Designing a minibinder against a DUF559 domain-containing protein

The starting design was a 66-residue minibinder whose three helices lay against a DUF559 domain-containing protein from the Microgenomates group.

Target: MGTYTFTEQARALYEALVRKGLMASPEHNDGHKRVDIAIIPAKIYIEIDGLQHFTDPKQIEADFSRDHHSDVGHFDTIRIPNIIIKNHLDEVVNAIAEVVAKRIQK

Starting binder: SAELRERDALLKVILETVGRGESAEVKRRIFRRLIRELSEAVESGESLEDVAAAEMARVIREALPR

The predicted pose of the binder on its target:
């Protein structure tokens, strides 16, 4: 497994989204935080994350299934491991483009 | 093992994308599918990244559109 810089994977995803005709904004700052990529018309933020160390899938399930209270209400964040950008860019870009088209078309 | 830790890290990152308002029961079903698929990749020696990418694409399509 190779490790690439965050900037390289973020650039690759951004360029692919632009080639698909999506209105992507790199390194977007909304006045409170910076996200790696934003697709504002679809209200989507994209963060590219390195893998983190986890010790127990039961804890992951508990955290995932817990109700959470979020006040970000207007944007959904897609988090993508950097290794998936490295090796499977087209699959991810196609899925994002499909969701964006649905959100923009009403 | 290192493979199991990688599985868990990928699982966590992918699941964070689907944290929008689904019921706990739907979330558990998604969790069970993902951990099964990723664990089978570990067991068989399949590329963990290939399986994770396919599941990430499925999760994006299933969880975000409305």
């Amino acid at each position: 497994m190779g490790t690439y810089t965050f900037t390289e994977q973020a650039r690759a995803l951004y360029e692919a989204l632009v080639r698909k005709g999506l209105m992507a904004s790199p390194e977007h700052n909304d006045g409170h935080k910076r996200v790696d990529i934003a697709i504002i018309p679809a209200k989507i933020y994209i963060e590219i994350d390195g893998l983190q160390h986890f010790t127990d899938p039961k804890q992951i399930e508990a955290d995932f299934s817990r109700d959470h209270h979020s006040d970000v209400g207007h944007f959904d964040t897609i988090r993508i491991p950097n290794i998936i950008i490295k090796n499977h860019l087209d699959e991810v870009v196609n899925a994002i483009a499909e969701v964006v088209a649905k959100r923009i078309q009403k | 093992s290192a493979e199991l830790r990688e599985r868990d890290a990928l699982l966590k990152v992918i699941l964070e994308t689907v944290g929008r308002g689904e019921s706990a029961e739907v979330k558990r079903r998604i969790f069970r599918r993902l951990i099964r698929e990723l664990s089978e990749a570990v067991e068989s020696g399949e590329s963990l990244e290939d399986v994770a990418a396919a599941e990430m694409a499925r999760v994006i399509r299933e969880a975000l559109p409305r």

Every structure and binding change here came from computation, and none was observed experimentally.

Helix 1 ran across target L51, P57, I60 and the strand around R79. Helix 2 leaned on target F64, while helix 3 reached from target I83 and H88 to E98 and R103. Each variant carried several binder replacements and was compared with the parent sequence, the best design up to that point.

1. R7Q, E16N and D50G probably left the binder holding the target less tightly. No reliable pose emerged. Binder E16 had formed a salt bridge with target R79, and D50 a hydrogen bond with target H88. Neutral asparagine cannot pair charges and glycine has no side chain, so either may have mattered.

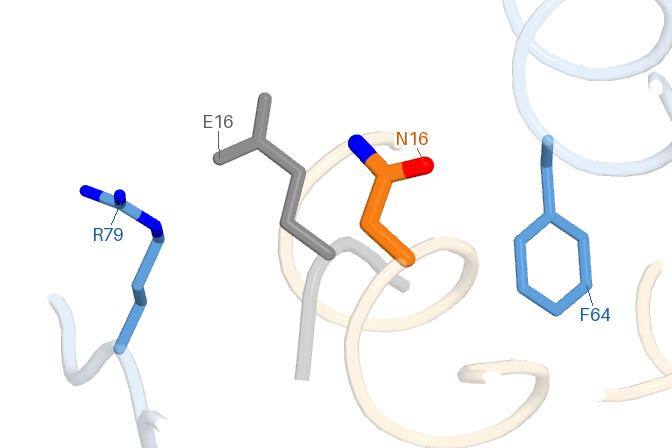
E16N overlaid on the parent pose near target F64 and R79, with the old side chain gray, the new one orange and target residues blue. Throughout, dashed lines are the polar contacts of just the one model drawn; some don't hold up in repeat predictions, and the text doesn't count them.

2. With E6S, D8E and L11F, predicted binding fell far below the parent's, and placement was uncertain. Binder D8 had rested on target P57 and L11 on target I60, while E6 only grazed target L51. Larger side chains at 8 and 11 may have fitted poorly.

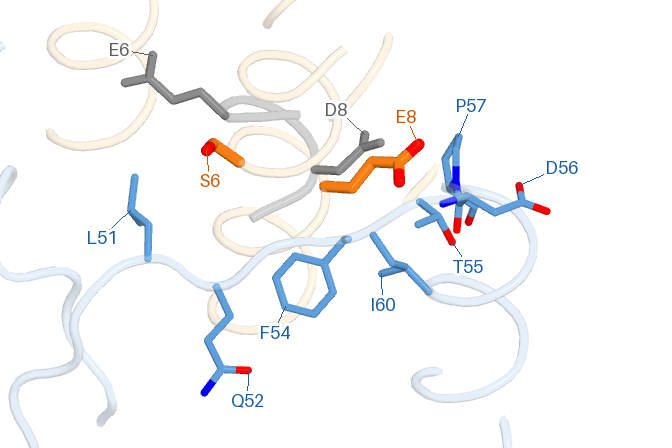
D8E and E6S overlaid on the parent pose near target L51 and P57.

3. Once the binder acquired A9F, L10V and K27D, the modelled complex was much less stable, with no dependable pose. Binder A9 had nestled against target L51, Q52 and F54, where a ring might not fit. Valine shortened L10's reach toward target P81, and aspartate could not replace K27's hydrogen bond to the target F64 backbone.

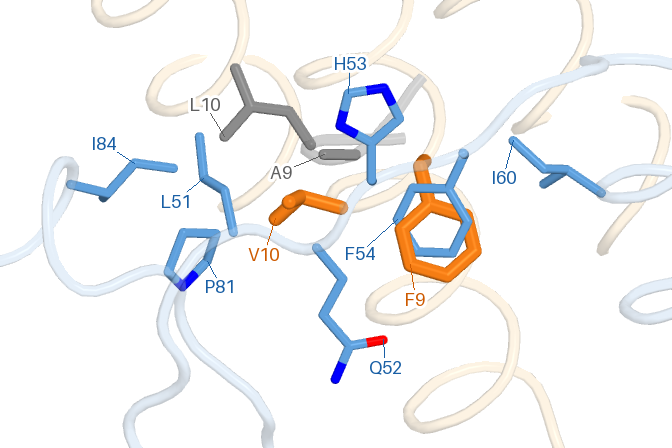
L10V and A9F overlaid on the parent pose near target L51, F54 and P81.

4. D8L, V18H and G19Y were predicted to loosen binding greatly. Binder D8 had touched target P57 and V18 target F64, whereas G19 had no lasting partner. Polar histidine may have suited F64 poorly, though the new arrangement was too uncertain to tell.

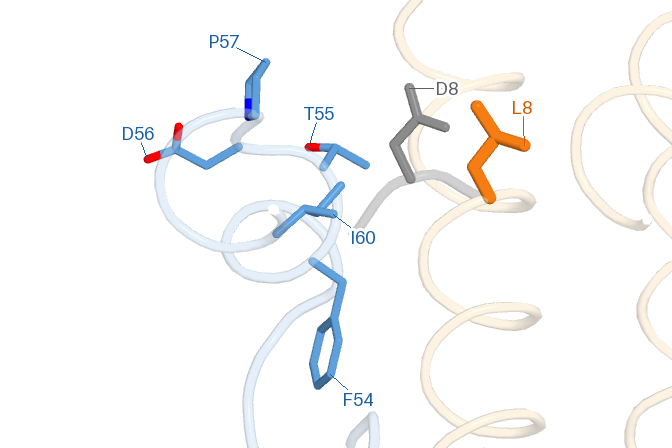
D8L beside target F54, P57 and I60.

5. For L10M, L15Y and F31H, computed binding was sharply down and the pose unresolved. Binder L10 had covered target L51 and P81, and both L15 and F31 had pressed on target F64. Adding polar groups around that ring plausibly weakened a hydrophobic cluster.

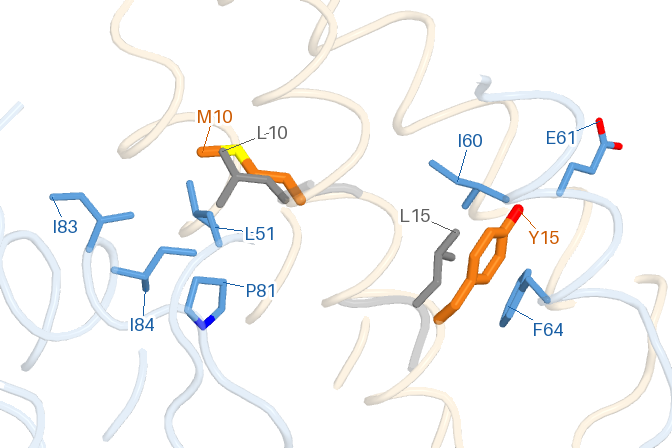
L10M and L15Y overlaid on the parent pose near target L51, F64 and P81.

6. Given G19L, R28K and I30L, the complex was expected to be less stable, and no clear pose formed. Binder I30 had supported target F64, R28 had brushed target E61 and S65, and G19 had been free. These contacts did not explain the loss.

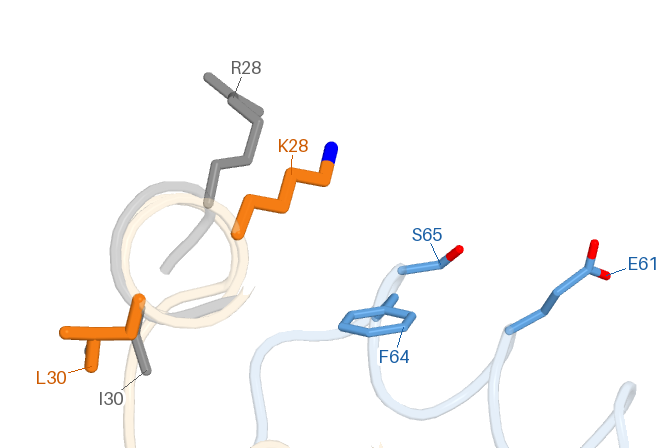
R28K and I30L near target E61, F64 and S65.

7. R28M, A52G and A57S probably made binding much looser, leaving placement in doubt. All three binder positions had only skimmed the target. Glycine and serine favor helices less than alanine does, so helix 3 itself may have suffered.

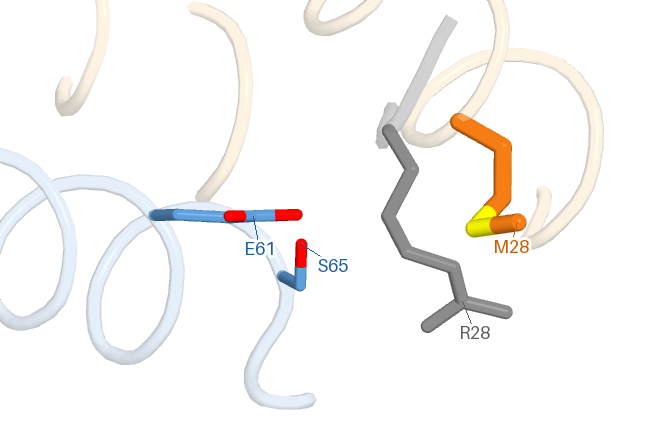
R28M overlaid on the parent pose near target E61 and S65.

8. With L15F, R61K and L64I, predicted binding dropped and the pose was unreliable. Binder L15 had met target F64, R61 had paired with target E98, and L64 had lain against target D76, I78 and V99. Each replacement kept its chemical class, suggesting that shape mattered somewhere among them.

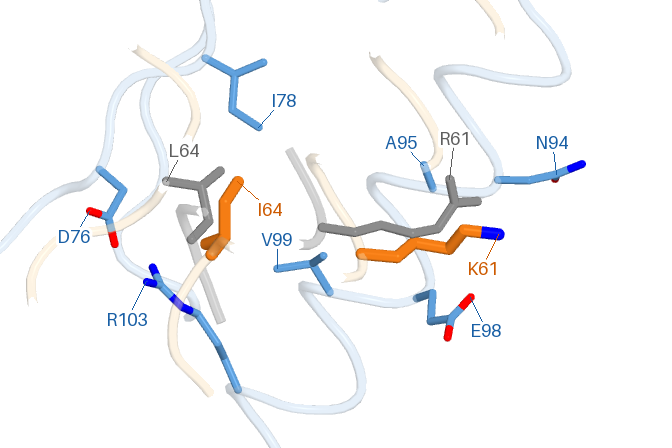
L64I and R61K near target I78, E98 and V99.

9. After A9L, L11T, E16Q and I60R, the modelled complex was far less stable and had no settled arrangement. Glutamine gave up the charge facing target R79, and arginine put a charge where binder I60 had met nonpolar target I78 and A95. Either could have hurt, as could enlarging A9 or shrinking L11.

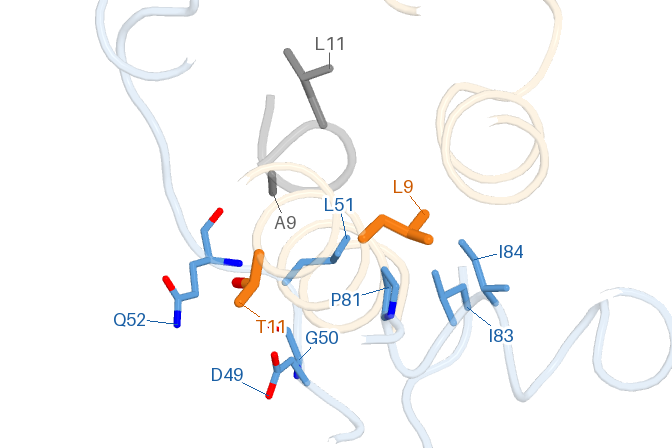
A9L and L11T overlaid on the parent pose near target L51, Q52 and P81.

10. D8E, L10V and I35V were expected to weaken binding severely, and no trustworthy pose resulted. Binder D8 and I35 had touched target P57, and L10 target L51 and P81. The two valines trimmed hydrophobic surface, possibly leaving gaps.

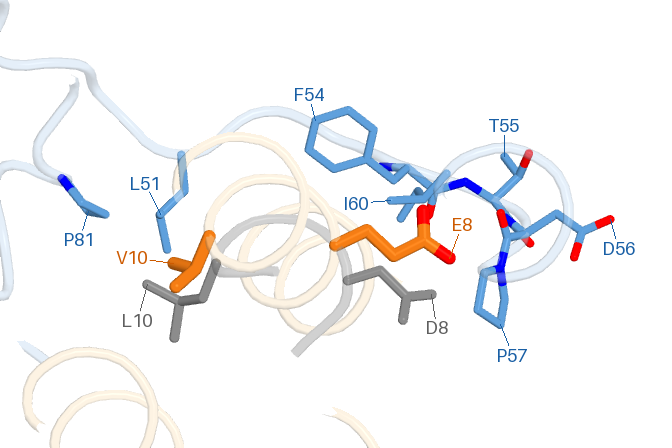
L10V and D8E overlaid on the parent pose near target L51, P57 and P81.

11. For D8N, R20A and E49V, computed binding was far above the parent's. Binder N8 stayed on target P57, V49 stayed on target I83, and A20 grazed target S70. Binder A53 gained target I84, although helix 2 lost some packing. Shedding charge beside nonpolar residues may have helped, but no single replacement could be credited. This became the parent sequence.

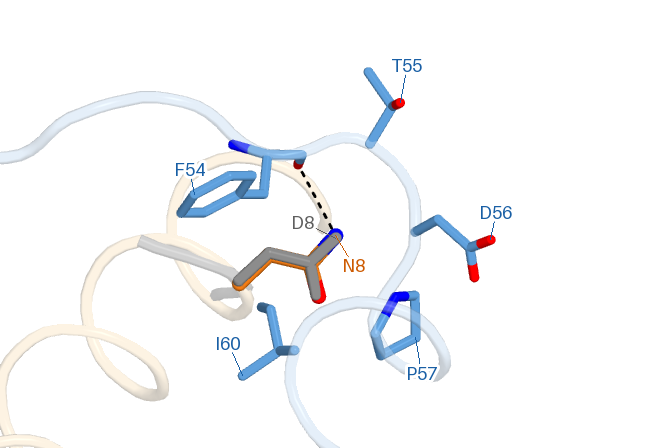
D8N beside target F54, P57 and I60.

12. Once the binder acquired N8Q, R28H and A53K, the predicted complex was less stable and its pose shifted. Binder H28 hydrogen-bonded to target E61, and K53 formed a salt bridge with target E98. However, position 53 left target I84 and H88, and position 8 left target P57. The new polar pairs apparently did not compensate.

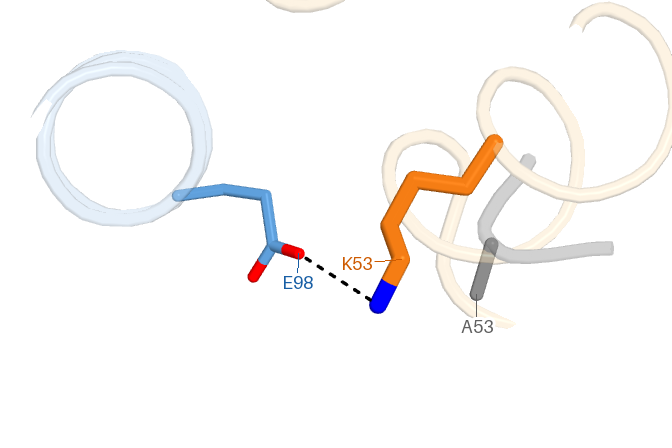
A53K near target E98, with the parent binder overlaid on the new pose.

13. R5I, N8G, G19Q and A24F probably left binding much weaker, with no convincing placement. Glycine removed the binder side chain on target P57 and may have loosened helix 1. Phenylalanine added bulk where A24 had just reached target S65.

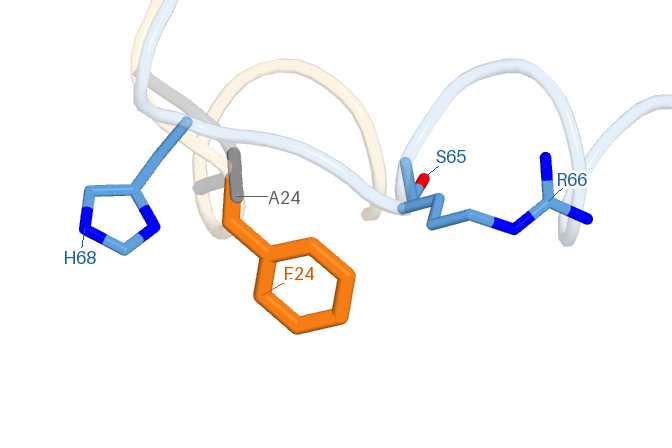
A24F overlaid on the parent pose near target S65, R66 and H68.

14. With A9G, G21D and M56L, predicted binding rose. Binder L56 kept methionine's contact with target I80 and added V92, perhaps fitting that hydrophobic patch better. G9 sat more lightly on target L51, and D21 found no steady partner. Elsewhere, binder E6 gained target I83 and A20 gained target H68. All three replacements entered the parent sequence.

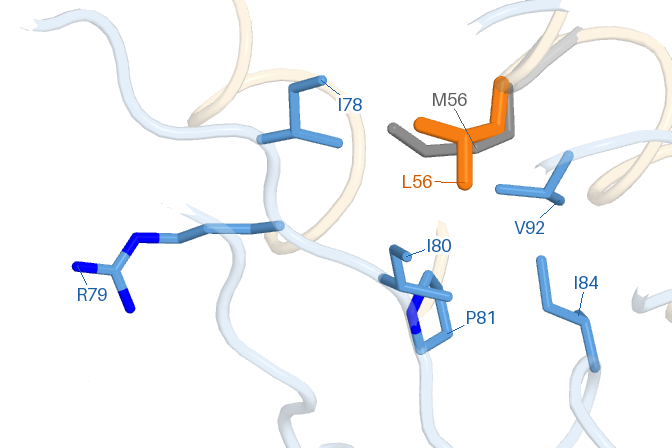
M56L among target I80, I84 and V92.

15. Given N8A, L11A and D50E, the modelled complex was much less stable. In the parent, binder N8 had hydrogen-bonded to the target F54 backbone, which alanine's side chain could not do. A11 lost target I60, and E50 still touched target H88 but lost the hydrogen bond. Any of these losses could have contributed.

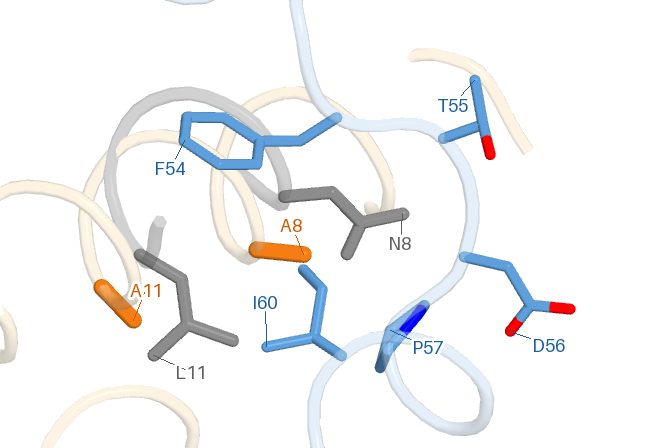
N8A and L11A near target F54, P57 and I60.

16. R7W, L11S, I14L and K27Y were predicted to loosen binding considerably, leaving the pose undetermined. Binder L11, I14 and K27 had touched target I60, P81 and F64, respectively. Small, polar serine probably covered I60 poorly, and the two new rings may have crowded the interface.

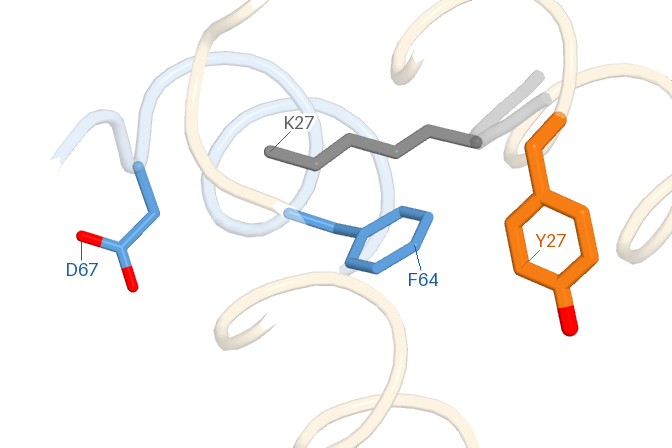
K27Y overlaid on the parent pose near target F64 and D67.

17. For E16V, D50H and R61H, computed binding was steeply down, without a credible pose. These binder positions had supplied salt bridges to target R79 and E98 and the hydrogen bond to target H88. Valine and mostly neutral histidine were unlikely to sustain that charge pairing.

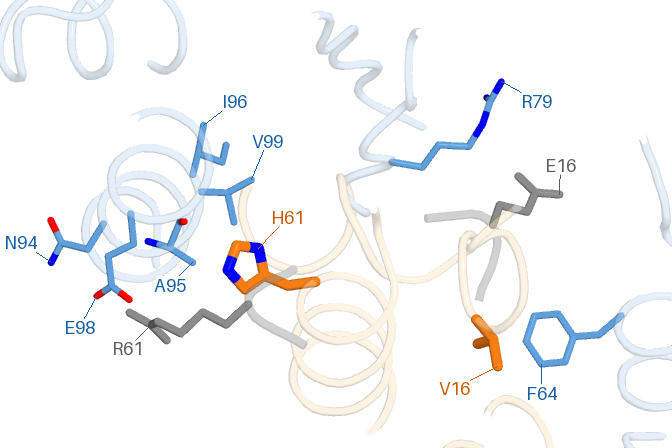
R61H and E16V overlaid on the parent pose near target R79 and E98.

18. After A2S, L10F, V13A and G19P, the predicted complex was more stable. Binder F10 kept target L51, P81 and I83 and added I84, while the smaller A13 retained only target P81, perhaps making room for the ring. P19 reached target D76, and S2 stayed clear. Binder E16 also no longer sat close to the like-charged target D49. These replacements were kept.

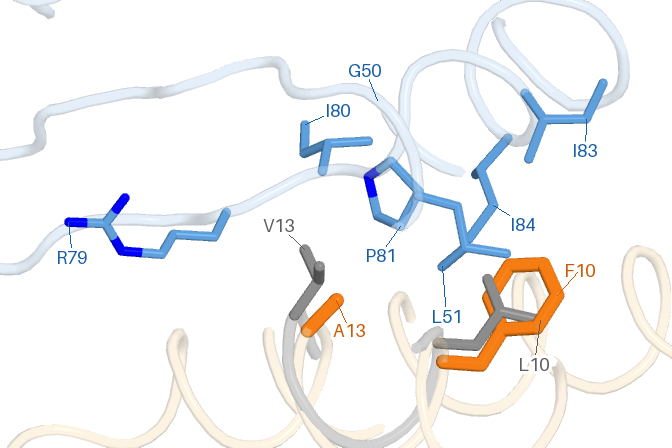
L10F and V13A near target L51, P81, I83 and I84.

The best design was variant 18, which also carried the replacements from variants 11 and 14. It had a confidently modelled interface and was predicted to bind far better than the start.

Final binder: SSELRERNGFLKAILETVPADESAEVKRRIFRRLIRELSEAVESGESLVDVAAAELARVIREALPR

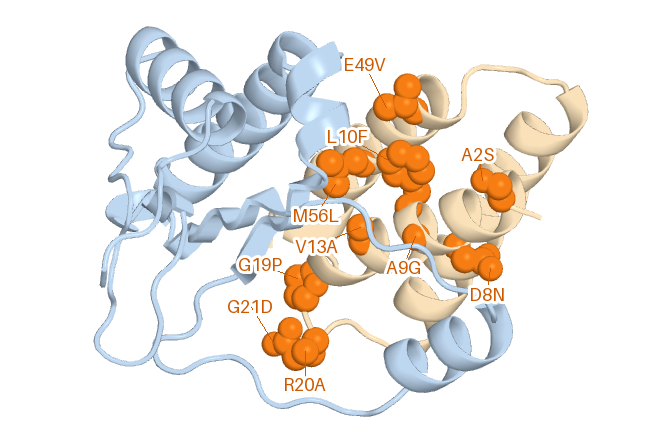
The final complex, with the target pale blue, the binder pale orange and side chains differing from the start as orange spheres.

What did this target want? No replacement was tested alone, so these preferences remained inferences. The predictions favored broad hydrophobic coverage: binder F10, V49, A53 and L56 over the patch of target L51, I80, P81, I83 and I84, and binder I60 and L64 along target I78 and V99. Binder L11 covered target I60, while L15, V18 and F31 surrounded target F64. Small residues at binder 9 and 13 and proline at 19 accompanied gains.

The favored polar contacts were binder E16 with target R79, R61 with target E98, D50 with target H88, and N8 and T17 with the target backbone at F54 and R79. The predictions argued against bulk at binder 9, valine at 10, polar groups at 15 and 31, and charge at 53 or 60. Every variant that replaced L11, E16, D50 or R61 was predicted to bind worse, even when the chemistry was similar.